The surface covered by this binder lay across several helices of a periplasmic heavy metal sensor from Bacteroidota. It combined leucine, methionine and aromatic side chains with many arginines and lysines, whose long stems can pack against nonpolar groups while their tips pair with acids.

Target sequence: MKRNIVIILITALSALSYAQPPSDIRTQMDVEKNIFFTQHIGLTQEQAPEFWNLYNAYQKEEAELRQQEEELIEKGIADNLSEAQYAHIRASIAFNEKRRRESKDNFFKQLDKILTPKQMILFCKTTKEYRGMLLQRLKPTNSRHKK

The starting design was a helical minibinder of 72 residues: SVAEILESLKRMLKIVAPRGDEELKETIEEIERLLEEAKTSDNPEEILYKAATLIEIIEVIIELDFDDDDDD

Structure prediction before any mutation:
């Protein structure tokens, strides 16, 4: 009984971990991101611990809310629901989107307390730059011939 | 466990793909090809590692999209 429950929980957590079977890949990417952001925002040694605490807490909350939205959407595309059920799911999605916006606003308010206005601008710039670098990393480099 | 990993990755792709992100479309198709290749490969671990890497990059890209639908 308890062993089967543990196996089910581990399996569910793996699925809830957003399809991340090799955990070391995500850890390496988090290290890379931390270095890039710290350097490009110009975080001081005093600022960095609280910045990363706030950033990681926001990302965890955002990931949970994003997953809840995806689950609601998946439920809502079923063909055999009543219109009342569709309306309830639609309202739940809208409420979830509101919570995501509030979470982001709170995160930025907390960052304003520890970063200078210039660093806040650099945070926005750094985020866009790193996202662009990751998008470039996804582009195939003639994968048919390279490997 | 390879089959469990494969099914989990496919389920995640189903969630990501309908969001209509054209920037990621070619990569999602590449991930799908890698997952199918892994089913019959002599070295599925290496193929699944490549697919997982692409999926992790996509997840981080999504996390970095602070202007998803309402920054205008």
């Amino acid at each position: 009984m308890k062993r089967n429950i543990v196996i089910i929980l581990i399996t569910a957590l793996s699925a809830l971990s957003y399809a991340q079977p090799p955990s070391d890949i995500r850890t390496q990417m988090d290290v890379e991101k931390n270095i890039f952001f710290t350097q490009h925002i110009g975080l001081t040694q005093e600022q960095a611990p609280e910045f990363w605490n706030l950033y990681n807490a926001y990302q965890k909350e955002e990931a949970e809310l994003r997953q809840q939205e995806e689950e609601l959407i998946e439920k809502g595309i079923a063909d055999n629901l009543s219109e009342a059920q569709y309306a309830h799911i639609r309202a739940s999605i809208a409420f979830n989107e509101k919570r995501r916006r509030e979470s982001k606003d709170n995160f930025f308010k907390q960052l304003d307390k520890i970063l200078t206005p210039k660093q806040m601008i650099l945070f926005c710039k750094t985020t866009k730059e790193y996202r662009g670098m990751l998008l470039q990393r996804l582009k195939p480099t003639n994968s048919r011939h390279k490997k | 466990s390879v089959a469990e990993i494969l099914e989990s990755l496919k389920r995640m792709l189903k969630i990501v793909a309908p969001r209509g992100d054209e920037e990621l479309k070619e990569t999602i198709e590449e991930i799908e090809r890698l997952l199918e290749e892994a089913k019959t490969s002599d070295n599925p671990e290496e193929i699944l590692y490549k697919a997982a890497t692409l999926i992790e990059i996509i997840e981080v890209i999504i996390e970095l999209d602070f202007d998803d639908d309402d920054d205008d």

All structures and binding outcomes here were computed, and none was measured.

At the start, the binder's third helix laid Ile57, Val60, Ile61 and Leu64 against the target, followed by Phe66 and an acidic tail. Each round edited the reference, meaning the best design so far, and edits were carried forward only if they improved on it.

Round 1 changed Arg19 to Lys, Glu23 to Gln and Glu63 to Lys, and predicted affinity fell. Arg19 had formed a salt bridge with target Glu70, Glu23 with target Arg131, and Glu63 with target Arg26 and Lys33. The replacements kept none of these. Reversing a charge beside basic residues was a plausible cost, though the edits could not be judged separately.

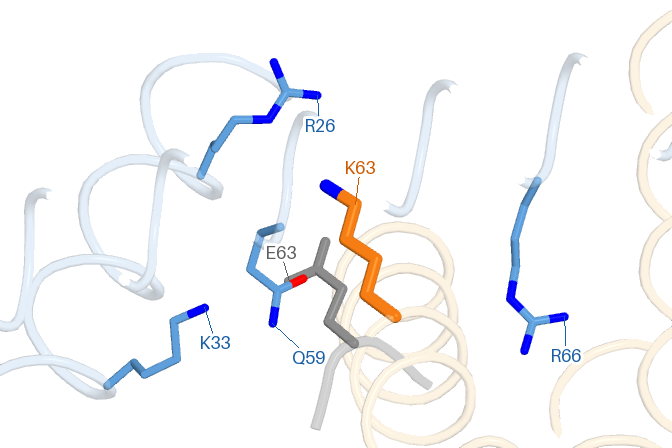
Glu63 to Lys, with the old side chain in gray, the new in orange, and target Arg26, Lys33, Gln59 and Arg66 in blue. Only one of the repeated predictions is pictured each time, with dashes for its possible hydrogen bonds; the discussion ignores those that don't recur across predictions.

In round 2, Glu56 to Asn and Ile61 to Asp gave a far poorer predicted binder, which could not be placed reliably on the target. Glu56 had paired with target Arg26, while Ile61 had nestled among target Arg131, Leu134, Leu135 and Leu138. Burying a carboxylate among leucines is costly, making Asp61 the likelier culprit.

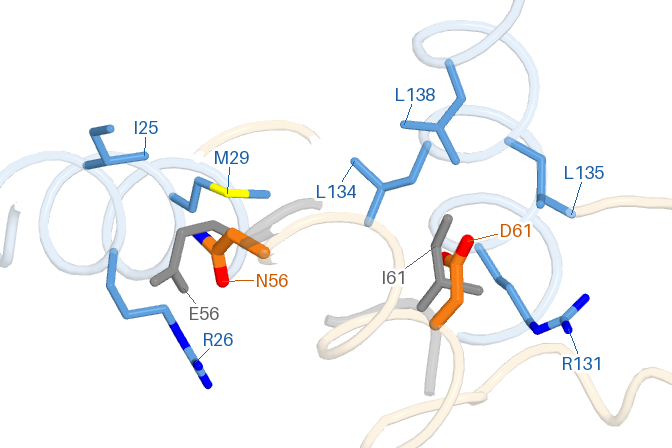
Glu56 to Asn and Ile61 to Asp, laid onto the earlier pose, with target Arg26, Arg131, Leu134, Leu135 and Leu138.

Round 3 combined Glu23 to Gln, Glu56 to Met and Glu63 to Thr, lowering predicted affinity. Met56 still lay against target Ile25 and Arg26, but the glutamates' salt bridges were gone, and Thr63 only grazed target Gln59. Neutral side chains here probably matched the basic surface less well overall.

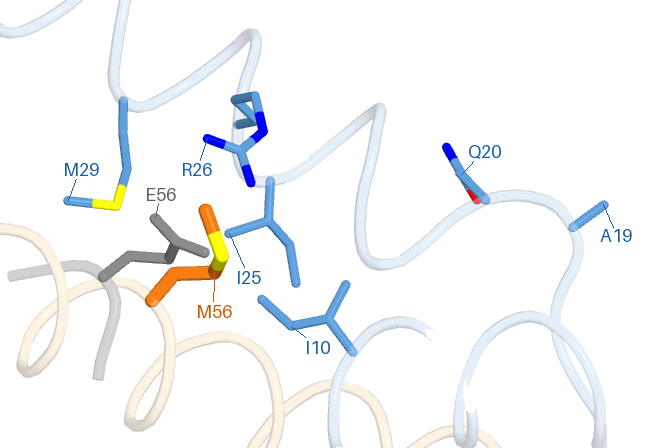
Glu56 to Met, with target Ile10, Ile25, Arg26 and Met29.

Round 4 tried Asp68 to Tyr and Asp70 to Gln, and predicted affinity stayed about level. The aspartates had paired with target Arg100 and Arg101. In a shifted pose, Tyr68 leaned on target Lys128 and Gln70 made little contact. Those tail salt bridges seemed replaceable, but the edits were not kept.

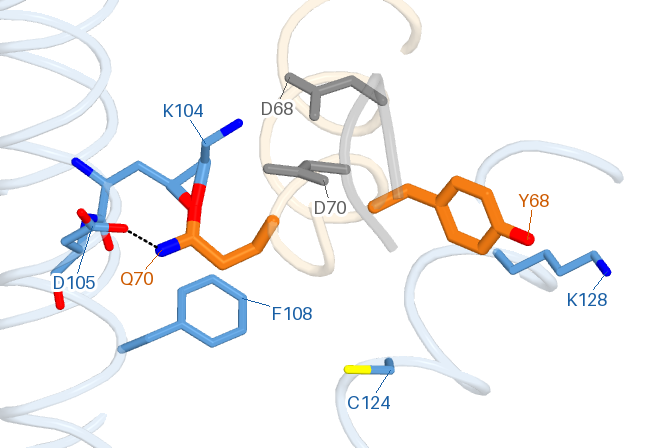
Asp68 to Tyr and Asp70 to Gln, with the old binder laid onto the new pose near target Lys104, Phe108 and Lys128.

Glu23 to Phe, Glu59 to Tyr and Phe66 to Leu made a poorer predicted binder in round 5. Phe66 had occupied a pocket lined by target Tyr58, Phe107, Phe108, Phe123 and Thr127, whereas Leu66 rested on target Arg66. The smaller side chain apparently suited this aromatic pocket less well. Phe23 also traded a salt bridge for packing, while position 59 stayed marginal.

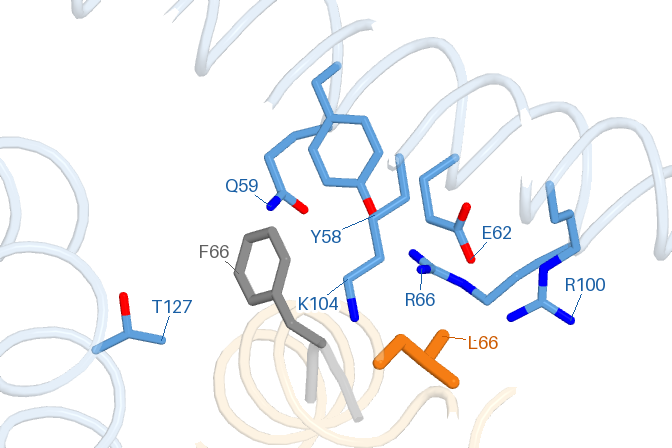
Phe66 to Leu, with target Tyr58, Arg66, Lys104 and Thr127.

With Ile61 to Gln, Asp65 to Gln and Asp70 to Glu in round 6, predicted affinity fell sharply. The binder took a different pose, in which Gln61 hydrogen-bonded to target Arg131 but had left the target leucines. The salt bridges of Asp65 and Asp70 also vanished. Even an uncharged polar group seemed ill suited to position 61.

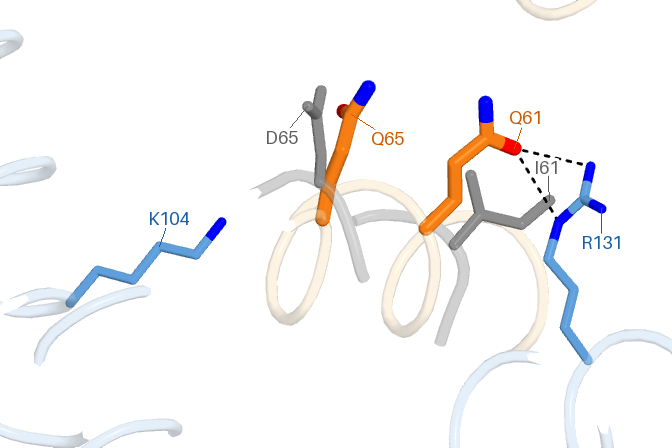
Ile61 to Gln and Asp65 to Gln, with the old binder laid onto the new pose near target Lys104 and Arg131.

Round 7 changed Arg19 to His and Leu64 to Met, and the result was a poorer predicted binder. His19 lost the salt bridge to target Glu70 and hydrogen-bonded to target Lys2. Met64 retained target Thr127, Tyr130 and Arg131 but no longer met target Phe37. Either the lost ion pair or the altered fit could have been responsible.

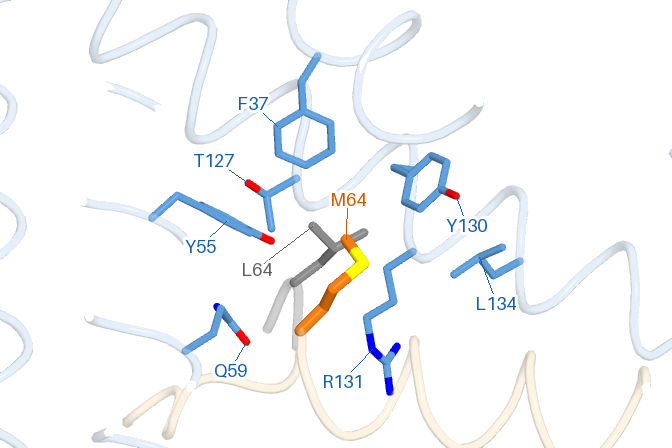
Leu64 to Met, with target Phe37, Thr127, Tyr130 and Arg131.

In round 8, Ile57 to Glu and Glu63 to Asp reduced predicted affinity. Glu57 still touched target Met29 and Leu138 but gave up target Leu134 and Arg137. Asp63 held a backbone hydrogen bond to target Gln59 without the salt bridges to target Arg26 and Lys33. Aspartate is one methylene shorter, so reach may have mattered alongside charge.

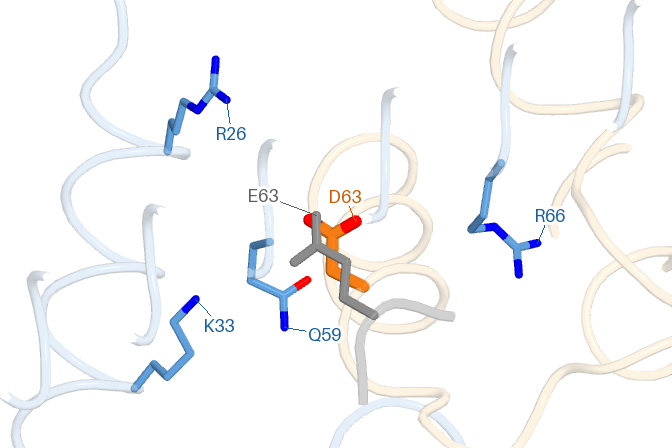
Glu63 to Asp, with target Arg26, Lys33, Gln59 and Arg66.

Round 9 introduced Ile15 to Leu and Glu63 to Leu, and predicted affinity dropped. Position 15 only brushed target Glu70 in either form. Leu63 found packing against target Glu62 and Ala63 but could make no salt bridges, which pointed to the missing carboxylate as the main cost.

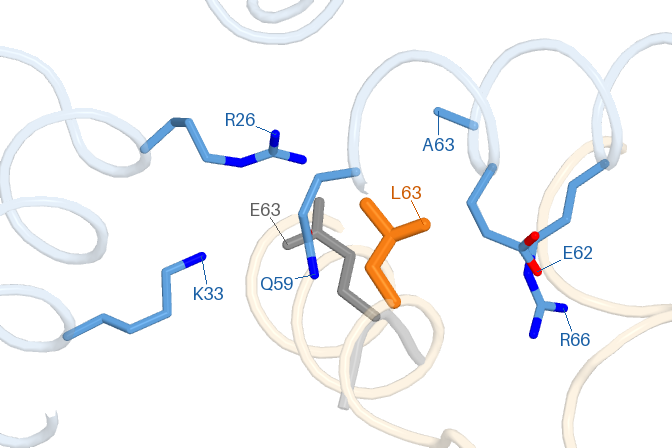
Glu63 to Leu, with target Arg26, Lys33, Glu62 and Ala63.

Glu23 to Tyr, Glu63 to Asp and Phe66 to Leu yielded a poorer predicted binder in round 10. This time Asp63 did pair with target Arg26 and Arg66. However, Tyr23 lost the salt bridge to target Arg131, and Leu66 packed only against target Thr127, missing the aromatic rings. An underfilled pocket was again a likely contributor.

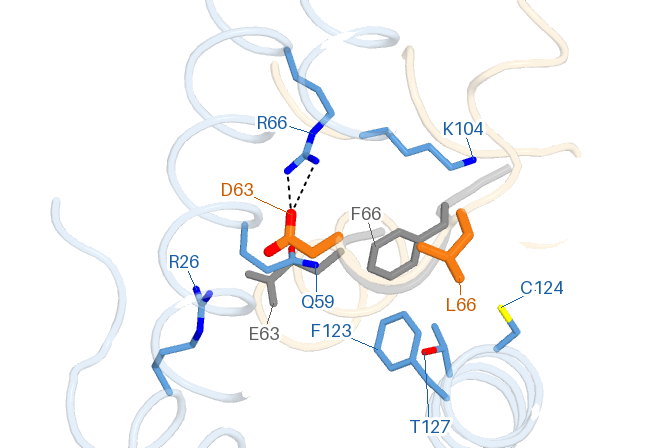
Phe66 to Leu and Glu63 to Asp, with target Arg26, Arg66, Lys104, Phe123 and Thr127.

Round 11 brought Thr27 to Met, Ala52 to Ile and Asp69 to Ile, and predicted affinity declined. Met27 and Ile52 kept the existing partners, target Leu138 and Pro22. Ile69 packed against target Glu62, Arg100, Arg101 and Lys104, where aspartate had made little contact. Although binder Glu56 slipped off target Ile25, the contacts did not clearly explain the decline.

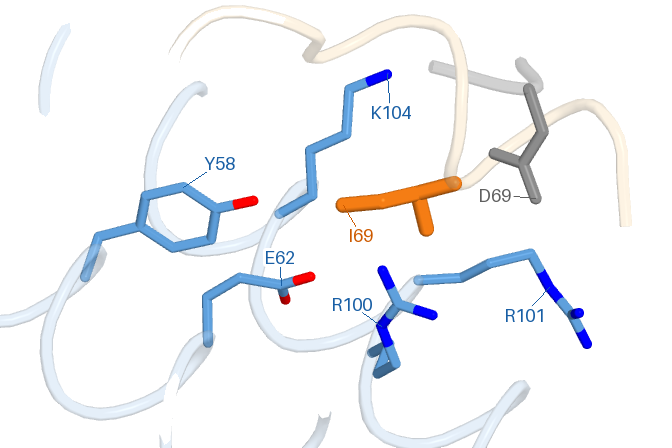
Asp69 to Ile, with the old binder laid onto the new pose near target Glu62, Arg100, Arg101 and Lys104.

In round 12, Met12 to Arg, Pro18 to Lys and Asp65 to Asn gave a better predicted binder. Arg12 merely grazed target Pro22, Lys18 had no steady partner, and Asn65 surrendered a salt bridge to target Arg131. As the pose shifted, however, that arginine gained a salt bridge from binder Asp21 and a backbone hydrogen bond from binder Ile61. Removing proline may also have steadied the first helix, but no edit could be credited alone. All three entered the new reference.

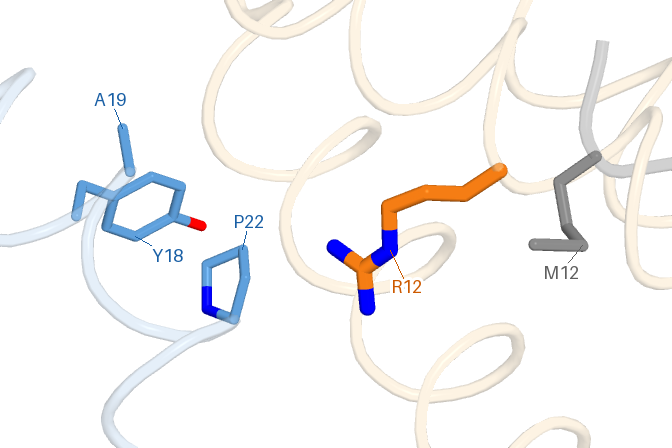
Met12 to Arg, with target Tyr18, Ala19 and Pro22.

Round 13 applied Glu45 to Val and Asp67 to Gln to this reference, and predicted affinity fell steeply. Position 45 was peripheral before and after. Asp67 had paired with target Lys128, whereas Gln67 only skimmed target Lys104 and Phe108 in a different pose. That salt bridge may have helped orient the binder.

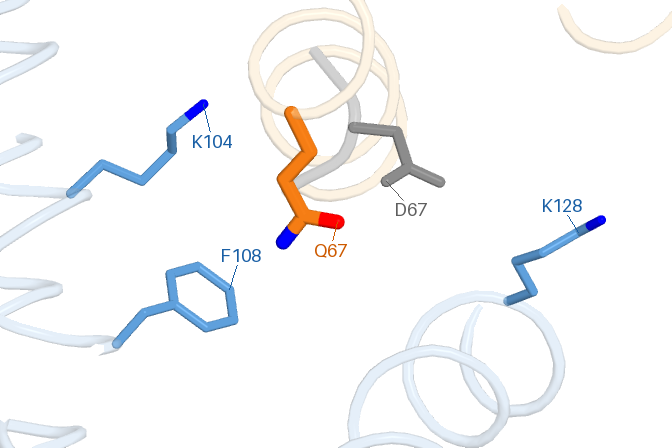
Asp67 to Gln, with target Lys104, Phe108 and Lys128.

Glu23 to Met and Glu63 to Gln produced a poorer predicted binder in round 14. Met23 stayed on target Leu135 and Gln63 hydrogen-bonded to target Gln59, but the salt bridges from these positions to target Arg131 and Arg26 were lost. Since glutamine nearly matches glutamate in shape, the result was consistent with a role for charge.

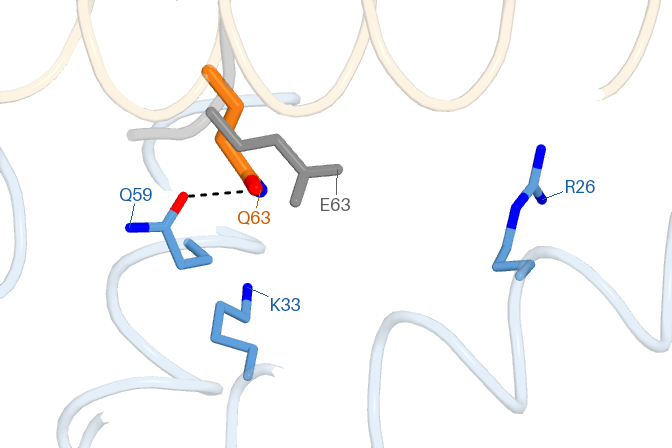
Glu63 to Gln, with target Arg26, Lys33 and Gln59.

Round 15 paired Asp21 to Ala with Ile61 to Asn, giving a far poorer predicted binder. Asn61 made hydrogen bonds to target Arg131 but abandoned target Leu134, Leu135 and Leu138. That arginine also lost its salt bridges from binder positions 21 and 23. The added hydrogen bonds apparently could not repay the lost packing and ion pairs.

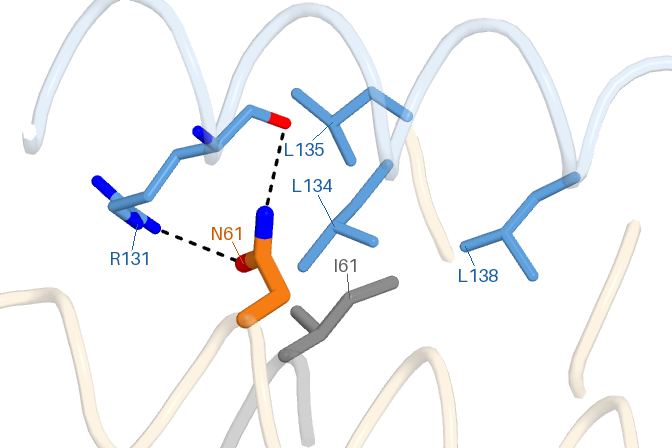
Ile61 to Asn, with target Arg131, Leu134, Leu135 and Leu138.

After Glu46 to Phe and Leu64 to His in round 16, predicted affinity was much lower. Phe46 lost glutamate's contact with target Tyr18. His64 kept target Tyr130 but exchanged target Thr127 and Arg131 for Lys33 and Tyr55, and neighbouring binder residues lost backbone hydrogen bonds. A polar ring probably fitted the leucine's site badly.

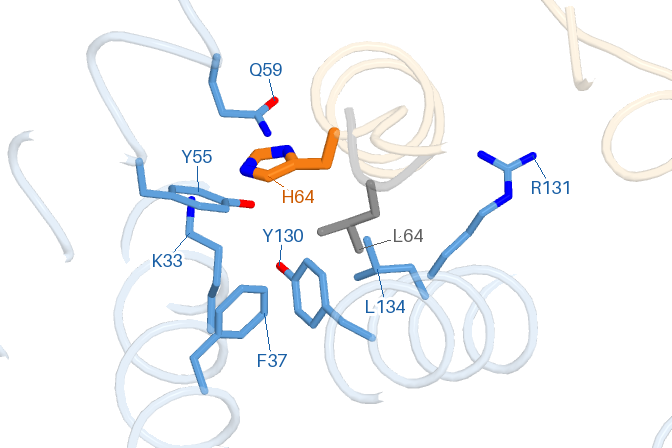
Leu64 to His, with target Lys33, Tyr55, Tyr130 and Arg131.

Round 17 changed Glu56 to Ala and Asp71 to Glu, and predicted affinity rose. In the reference, Glu56 had lain against target Ile25 and Arg26 without its original salt bridge, and Ala56 still touched that arginine. Glu71 lost aspartate's pairing with target Lys104, while binder Ile5 reached target Pro22 and binder Leu64 regained target Phe37. A small, helix-favoring alanine may have let the binder settle better, although neither edit was tested alone. Both were kept.

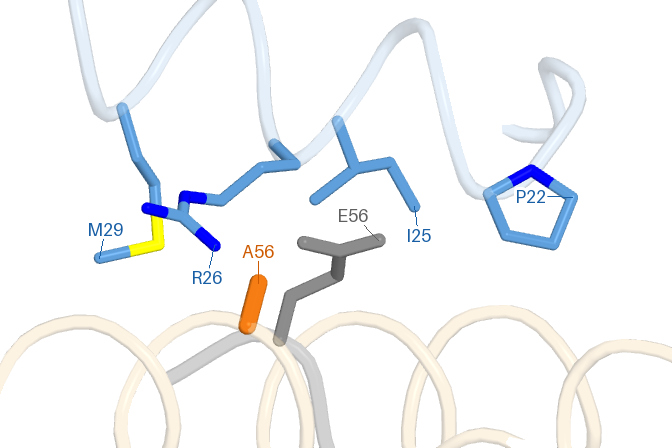
Glu56 to Ala, with target Pro22, Ile25, Arg26 and Met29.

That design was the best overall and a far better predicted binder than the start, with a confidently modelled interface. It carried Met12 to Arg, Pro18 to Lys, Glu56 to Ala, Asp65 to Asn and Asp71 to Glu.

Final sequence: SVAEILESLKRRLKIVAKRGDEELKETIEEIERLLEEAKTSDNPEEILYKAATLIAIIEVIIELNFDDDDED

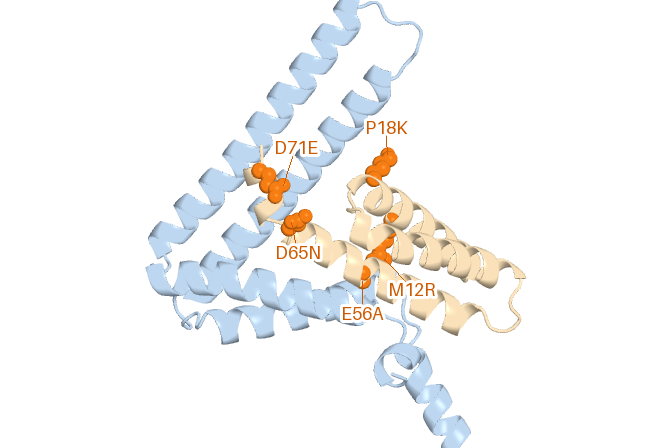
The final complex, with the target in pale blue, the binder in pale orange and side chains that differ from the start as orange spheres.

The predictions favored a nonpolar core on the binder: Ile57, Val60 and Ile61 over target Met29 and the leucine patch, Leu64 against target Phe37 and Tyr130, and Phe66 in the aromatic pocket. Around it they favored acids facing basic target residues, namely Glu63 toward Arg26 and Lys33, Glu23 toward Arg131, and Asp67 toward Lys128, along with binder Arg19 opposite target Glu70. Not every acid was needed, since the improved designs took asparagine at 65 and then alanine at 56, and neutral residues at 68 and 70 made little difference.

Because edits always came in groups, and Val60 was never varied, these preferences remained inferences. The predictions argued most strongly against polar side chains at binder positions 61 and 64 and against neutralizing Asp67. They also disfavored shrinking Phe66 to leucine or replacing Glu23 or Glu63. The designs they favored kept that core and those acids intact while changing residues around them.